Case Study: A Two-Helix Minibinder Against the Ribonuclease P Protein Component from Porphyromonas

Target, ribonuclease P protein component: MLRHTLGKEERIYLRSELQQLFASRGSFVCYPFRVIYHQLTRQEEHLKMMVSVPKRRLKRAVDRNRIKRLTREAFRLHKEELLDHLPAEHTLLIGYIYVGEGVKGHKSVTRGVTEALTKLSKLYDEGAQVD
Starting binder, 70 residues: QDIDEIELKLEILEDLMEDLEDELEELAEELKSGGGDEEEIEKLFEEASEEYEFYLKMYEEFEEKKKEMQ

Nobody has measured binding here; every structure, contact and effect described below is computed, and remains a prediction.

1. The starting design is the first template. Step 1 makes the substitutions D15W/Y55I, one on each binder helix. Asp15, on helix 1, hydrogen-bonds to target Ser52 and to the backbone of Val53, and forms a salt bridge with target Lys68. Tyr55, on helix 2, lies against target Leu18. Mutant D15W/Y55I: the predicted target binding is greatly diminished, and the template stands. The model no longer places the binder reliably, so there are no new contacts to read. A likely factor is that tryptophan has no negative charge to offer Lys68, though the part played by Y55I cannot be separated.

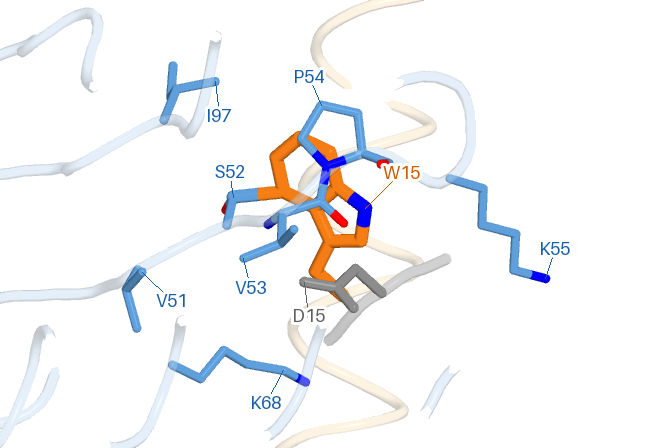
D15W, with the old side chain in gray, the new one in orange and target residues in blue, among them Ser52, Val53 and Lys68. In every panel, a dashed line is a polar contact in that particular model; the text goes by what most predictions agree on, which may be fewer bonds.

2. Step 2 makes L13E/E26D, both on helix 1. Leu13 rests against target Phe22, while Glu26 has no lasting contact with the target. The likely effect of L13E/E26D is that binding gets much weaker, by prediction, and the template is kept. No dependable placement of the variant emerges. Glutamate would bring a charge to a spot where leucine meets an aromatic ring, a poor exchange of nonpolar contact for polarity. That is an inference, since the two substitutions were made together.

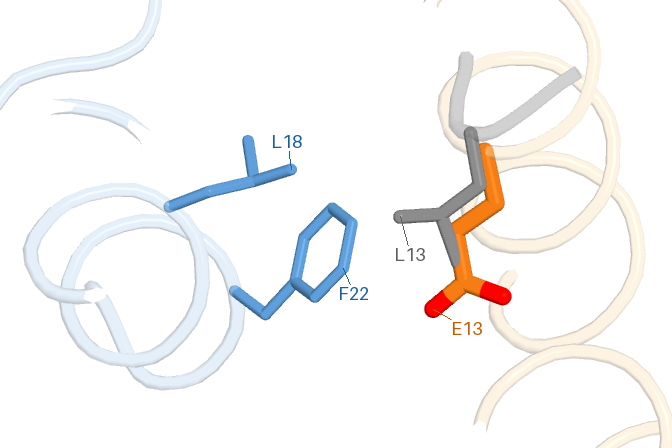
L13E beside target residues Leu18 and Phe22.

3. Step 3 makes L8A/E23D, again on helix 1. Leu8 lies along target Arg34, and Glu23 forms a salt bridge with target Arg11. Entry — L8A/E23D, binder against the target: a large predicted regression from the running best, so the template is unchanged. The variant has no trustworthy docked arrangement. Alanine offers much less surface than leucine, and aspartate keeps the charge of glutamate on a shorter side chain. Either loss of reach could matter, and this pair does not say which does.

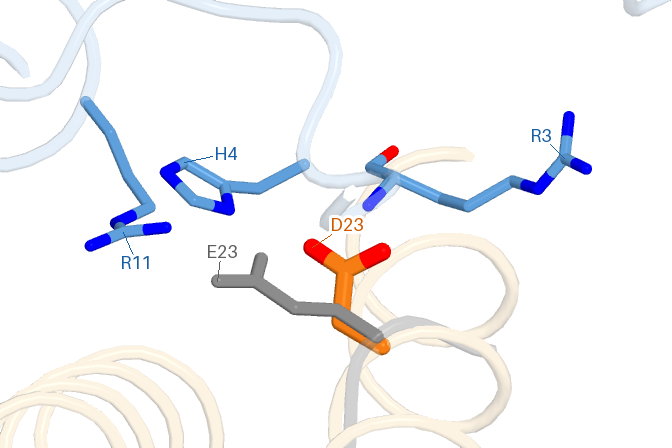
E23D, laid onto the earlier design's pose, near target residues Arg3, His4 and Arg11.

4. Step 4 makes K9I/M58E. Lys9, on helix 1, hydrogen-bonds to the backbone of target Phe22 and also rests against that residue. Met58, on helix 2, covers target Leu18, Gln19 and Phe22. Mutant K9I/M58E: target binding is predicted to be severely diminished, and the template carries on. The model cannot settle the variant on the target. Isoleucine cannot make the lysine's side-chain hydrogen bond, and glutamate puts a charge where methionine had met largely nonpolar neighbors; either or both may contribute.

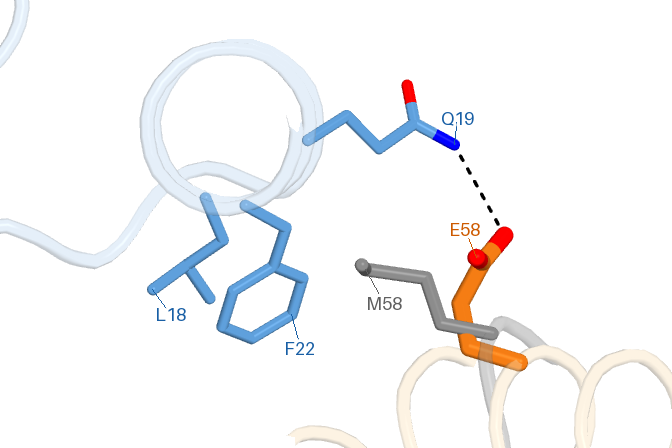
M58E facing target residues Leu18, Gln19 and Phe22.

5. Step 5 makes E11N/I12M, at adjacent positions on helix 1. Glu11 touches target Pro54 and Arg56 and forms a salt bridge with Arg56. Ile12 contacts target Phe22, Ser52 and Ile97. The likely effect of E11N/I12M is that binding gets much weaker, as modelled, and the template remains. The computed complex is too uncertain to yield contacts. Asparagine is neutral and cannot pair with Arg56 as glutamate does, which is a plausible part of the loss; what methionine does at position 12 is left open.

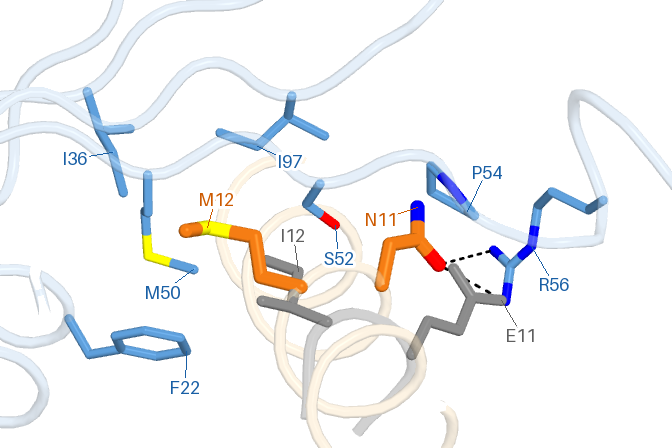
E11N and I12M near target residues Phe22, Ser52, Pro54, Arg56 and Ile97.

6. Step 6 makes E47Q/E51D, both on helix 2. Glu47 and Glu51 each form a salt bridge with target Arg11, and Glu51 also lies against it. Entry — E47Q/E51D, binder against the target: no predicted change from the running best, so the template is retained. Gln47 has no lasting contact, while Asp51 now forms a salt bridge with target Arg15. Elsewhere, binder Ile12 gains contact with target Met50, and binder Glu5 loses its salt bridge with target Arg34. The likely reason for the balance is that an acid at position 51 still finds an arginine.

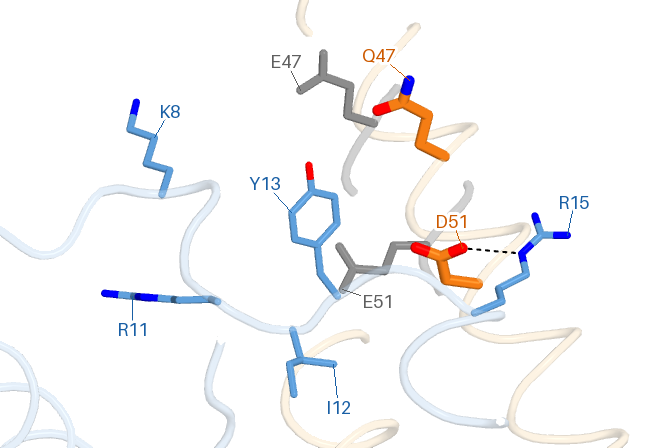
E47Q and E51D near target residues Lys8, Arg11, Tyr13 and Arg15.

7. Step 7 makes E11N/F62L. Glu11, on helix 1, touches target Pro54 and Arg56 and pairs in charge with Arg56; Phe62, on helix 2, rests against target Phe22. Mutant E11N/F62L: predicted target binding is diminished, and the template stays in place. Asn11 keeps Pro54 but loses Arg56, and Leu62 makes no steady contact. The salt bridges from binder Glu5 to target Arg34 and from binder Glu51 to target Arg11 also disappear. Loss of charge at 11 and of the aromatic ring at 62 both fit the decline, without being separable.

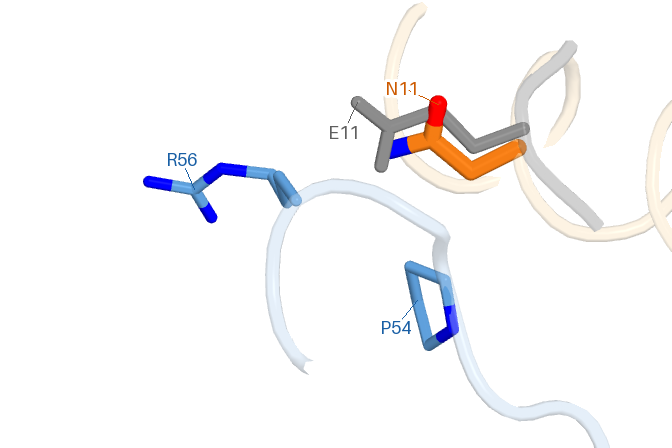
E11N beside target residues Pro54 and Arg56.

8. Step 8 makes E50Q/Y55W, on helix 2. Glu50 only grazes target Arg15, and Tyr55 lies against target Leu18. The likely effect of E50Q/Y55W is that binding gets weaker, according to the prediction, and the template is not replaced. Locally, contacts increase: the backbone of Gln50 hydrogen-bonds to Arg15, and Trp55 touches both Arg15 and Leu18. Yet binder Glu5 and Glu51 lose their salt bridges with target Arg34 and Arg11. Those lost charge pairs may outweigh the local gains.

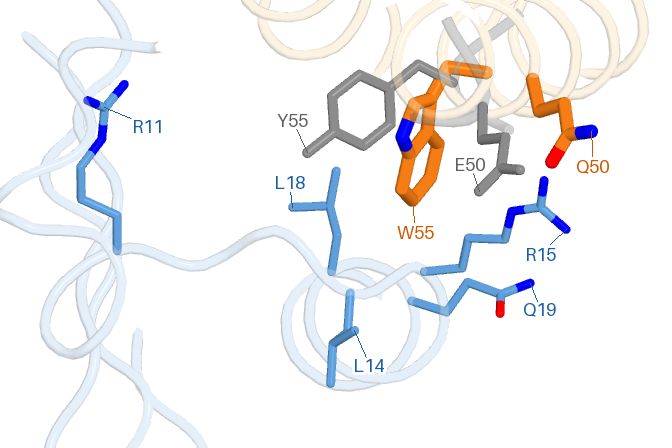
E50Q and Y55W among target residues Arg11, Arg15, Leu18 and Gln19.

9. Step 9 makes I12D/F54E. Ile12, on helix 1, contacts target Phe22, Ser52 and Ile97; Phe54, on helix 2, contacts target Arg15 and Gln19. Entry — I12D/F54E, binder against the target: a large regression from the running best is predicted, and the template holds. No reliable interface is modelled for the variant. Aspartate at 12 would set a charge against the nonpolar side chains of Phe22 and Ile97, a likely penalty, although F54E changes at the same time.

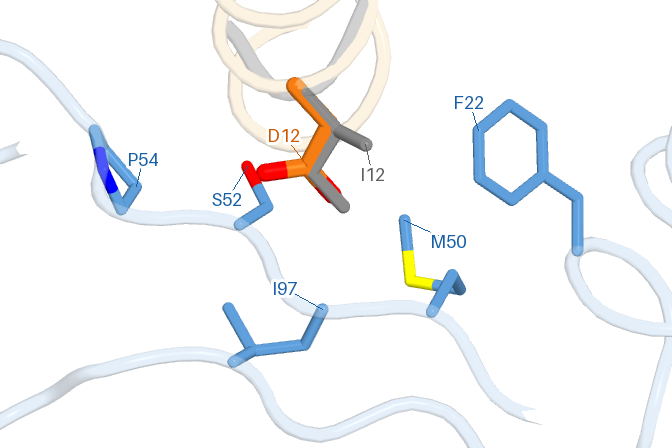
I12D, laid onto the earlier design's pose, near target residues Phe22, Met50, Ser52 and Ile97.

10. Step 10 makes E11V/E50Y. Glu11, on helix 1, contacts target Pro54 and forms its salt bridge with target Arg56; Glu50, on helix 2, has only slight contact with target Arg15. Mutant E11V/E50Y: the target binding is predicted to be strongly diminished, and the template is kept. The variant's position on the target is unresolved. Valine could still meet Pro54 but has no charge for Arg56, a likely contributor. The effect of tyrosine at 50 is not isolated.

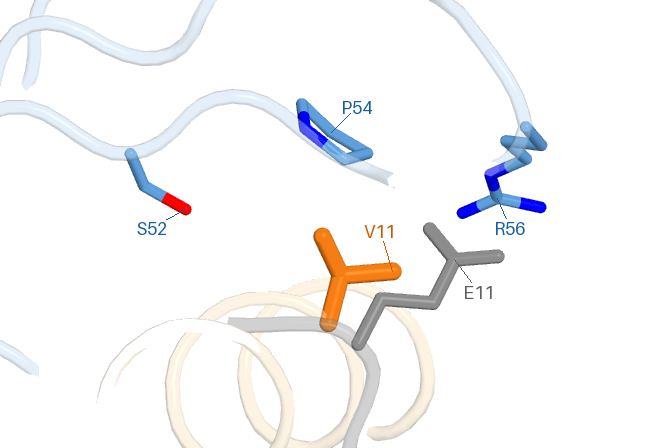
E11V near target residues Ser52, Pro54 and Arg56.

11. Step 11 makes I12A/E47D. Ile12, on helix 1, contacts target Phe22, Ser52 and Ile97, and Glu47, on helix 2, forms a salt bridge with target Arg11. The likely effect of I12A/E47D is that binding gets stronger, by prediction, and this variant becomes the new template. Ala12 still meets Phe22 and Ile97, and its backbone hydrogen-bonds to Ser52, while Asp47 has no steady contact. The whole binder shifts: Gln1 hydrogen-bonds to the backbone of target Ala23, Leu8 reaches target Val99, and Lys9 hydrogen-bonds to the backbone of target Ser24. The smaller alanine may permit a closer approach, though the pair is not separated.

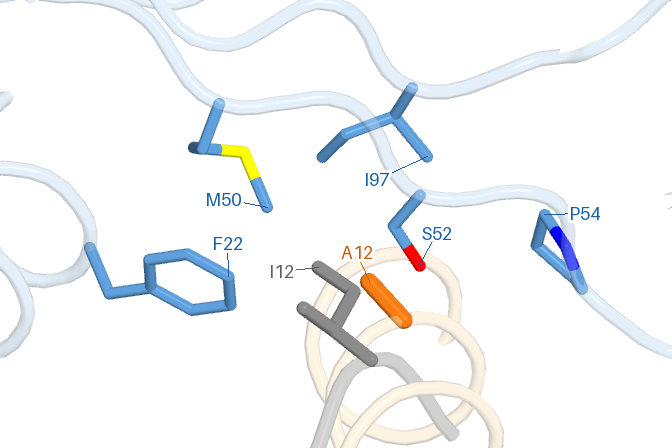
I12A near target residues Phe22, Met50, Ser52 and Ile97.

12. Step 12 makes E11T/E18F on helix 1 of the new template. Glu11 contacts target Pro54 and Arg56 and forms a salt bridge with Arg56; Glu18 forms salt bridges with target Lys55 and Arg64. Entry — E11T/E18F, binder against the target: a predicted regression from the running best, and a large one, so the template from step 11 stays. The model gives no secure placement. Both substitutions remove a negative charge that faces basic target residues, which probably accounts for at least some of the damage.

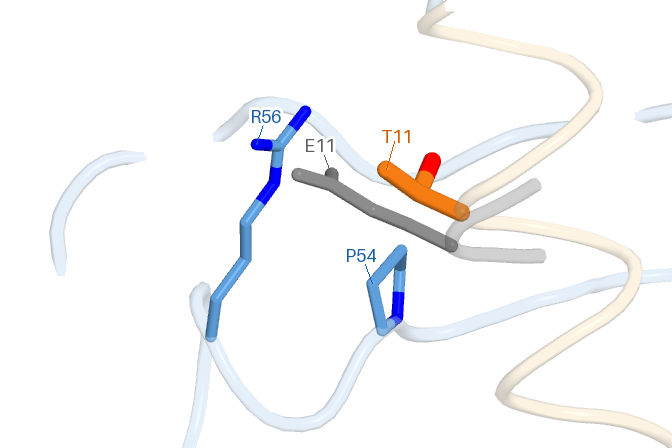
E11T beside target residues Pro54 and Arg56.

13. Step 13 makes L16M/L20A on helix 1. Leu16 lies against target Leu18 and Met50; Leu20 has no steady contact with the target. Mutant L16M/L20A: the target binding is predicted to be enhanced, and the variant becomes the template. Met16 keeps the same two neighbors, Ala20 still touches nothing steadily, and binder Phe54 gains contact with target Leu18. Methionine is a natural nonpolar replacement here, but the contacts give little explanation for the improvement.

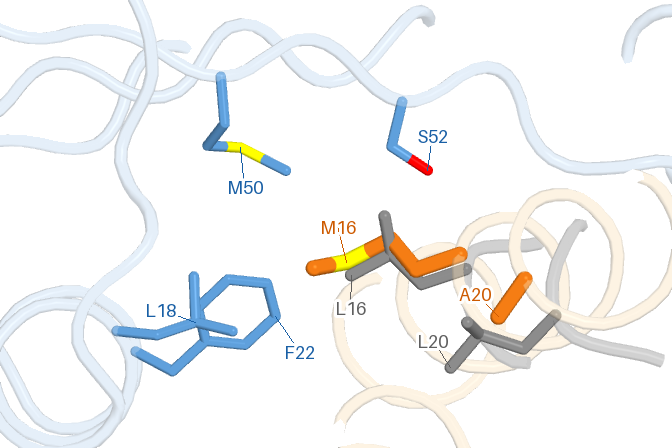
L16M and L20A near target residues Leu18, Phe22, Met50 and Ser52.

14. Step 14 makes K9Y/E23D on helix 1. In this template, Lys9 hydrogen-bonds to the backbone of target Phe22 and touches Phe22 and Ile36, while Glu23 has no steady partner. The likely effect of K9Y/E23D is that binding gets neither stronger nor weaker, as computed, so the template from step 13 remains. Tyr9 contacts target Phe22, Ile36 and Ile97, and Asp23 forms a salt bridge with target Arg3. In return, binder Gln1 loses its hydrogen bond to the backbone of target Ala23, and binder Ala12 loses Phe22. These gains and losses may simply offset one another.

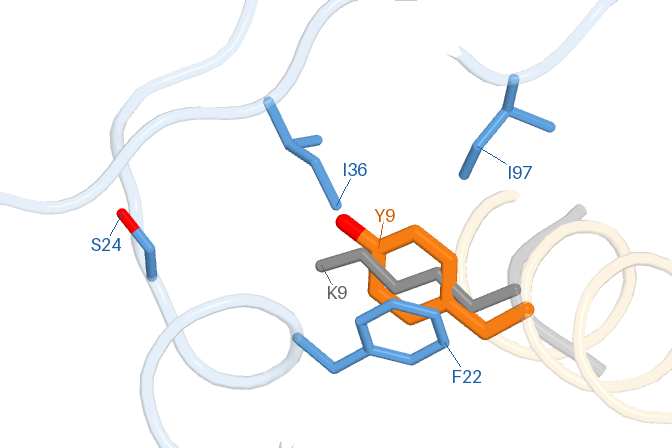
K9Y in step 14, near target residues Phe22, Ser24, Ile36 and Ile97.

15. Step 15 makes K9Y/F54I. Lys9 has the contacts just described; Phe54, on helix 2, touches target Arg15, Leu18 and Gln19. Entry — K9Y/F54I, binder against the target: a predicted improvement on the running best, and the new template. Tyr9 again meets Phe22, Ile36 and Ile97, while Ile54 keeps only Arg15. Binder Glu51 now pairs with target Arg11 and touches Tyr13, and binder Met16 exchanges Leu18 for Ser52. The contacts from Gln1 to Ala23 and from Ala12 to Phe22 are lost. An aromatic ring suits the nonpolar neighbors of position 9, but K9Y alone does not explain the gain, since it also occurs in step 14.

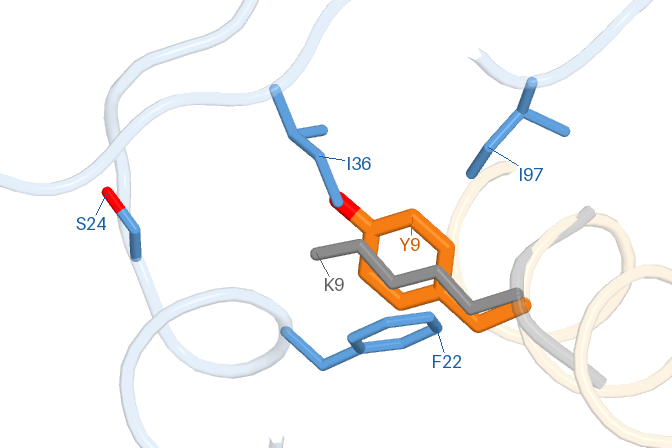
K9Y in step 15, near target residues Phe22, Ser24, Ile36 and Ile97.

16. Step 16 makes E26R/E40D, on helix 1 and helix 2 respectively. Neither glutamate has a steady contact with the target. Mutant E26R/E40D: the target binding is predicted to be preserved, and the template from step 15 is kept. Arg26 and Asp40 likewise make no steady contact. With no partner lost or gained at either position, the flat result is unsurprising, even though E26R reverses a charge.

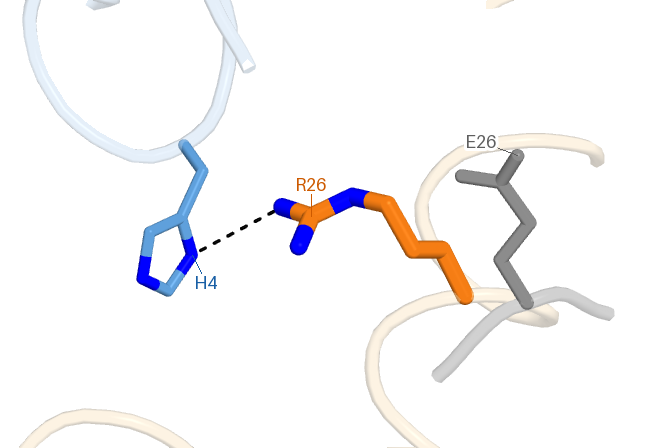
E26R near target residue His4.

17. Step 17 makes L13V/E51N. Leu13, on helix 1, rests against target Phe22; Glu51, on helix 2, forms a salt bridge with target Arg11 and touches target Tyr13. The likely effect of L13V/E51N is that binding gets weaker, in prediction, and the template from step 15 remains. Val13 and Asn51 have only marginal contact with Phe22 and Tyr13, and the Arg11 salt bridge is gone. Binder Met16 moves from Ser52 to Phe22. A shorter nonpolar side chain and a lost charge both fit the decline, in unknown shares.

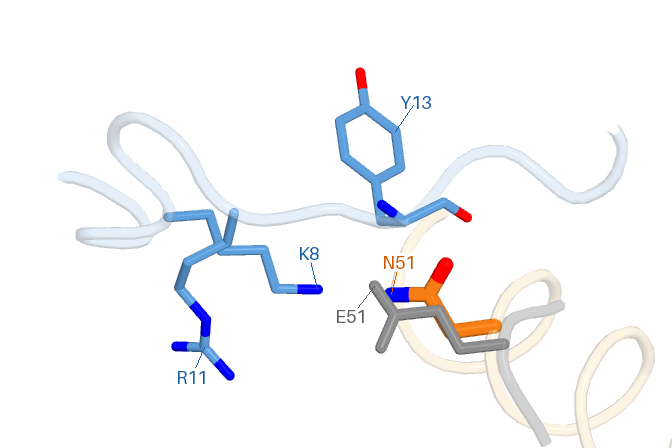
E51N near target residues Lys8, Arg11 and Tyr13.

The best design overall is therefore the template from step 15. It carries K9Y/I12A/L16M/L20A/E47D/F54I and is predicted to bind far better than the starting design.

Final binder: QDIDEIELYLEALEDMMEDAEDELEELAEELKSGGGDEEEIEKLFEDASEEYEIYLKMYEEFEEKKKEMQ

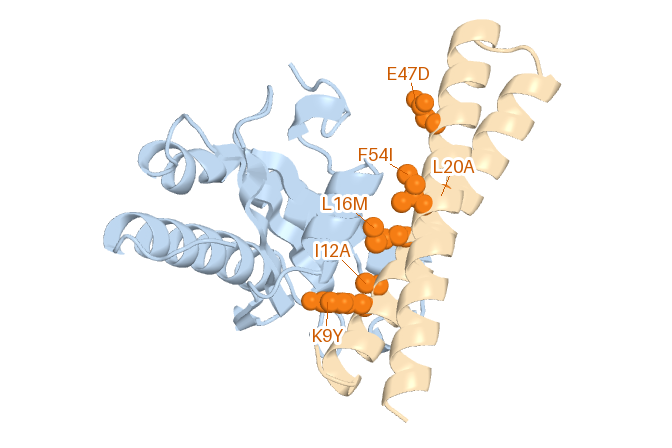
The whole final complex, with the target in pale blue, the binder in pale orange and the side chains that differ from the start as orange spheres.

What this target wants, as far as the predictions show, is a nonpolar seam flanked by acids. On helix 1, they favor leucine at 13 against target Phe22, methionine at 16 against Met50 and Ser52, and a small nonpolar residue at 12; aspartate and methionine at 12 both occur in failing pairs. Tyrosine at 9 serves well beside Phe22, Ile36 and Ile97, though its benefit depends on what accompanies it. Leucine at 8 also looks worth keeping: L8A/E23D fares far worse, whereas E23D is tolerated with K9Y in a later template.

The acids answer a basic target surface. Glu11 faces Arg56, Asp15 faces Arg64 and Lys68, Glu18 faces Lys55 and Arg64, Asp19 faces Lys68, and Glu51 faces Arg11. Replacing Glu11 with asparagine, valine or threonine accompanies a decline every time, always alongside a second substitution. At 51, aspartate is tolerated and asparagine is not, again in pairs.

On helix 2, the predictions favor tyrosine at 55, methionine at 58 and phenylalanine at 62, around Leu18 and Phe22. Isoleucine at 54 is acceptable despite touching less than phenylalanine. Positions 26, 40 and 47 seem permissive. The main things to avoid are charges placed in the nonpolar seam and neutral residues placed opposite the target's arginines and lysines. Because every step changes two residues, these remain patterns to test singly, not settled rules.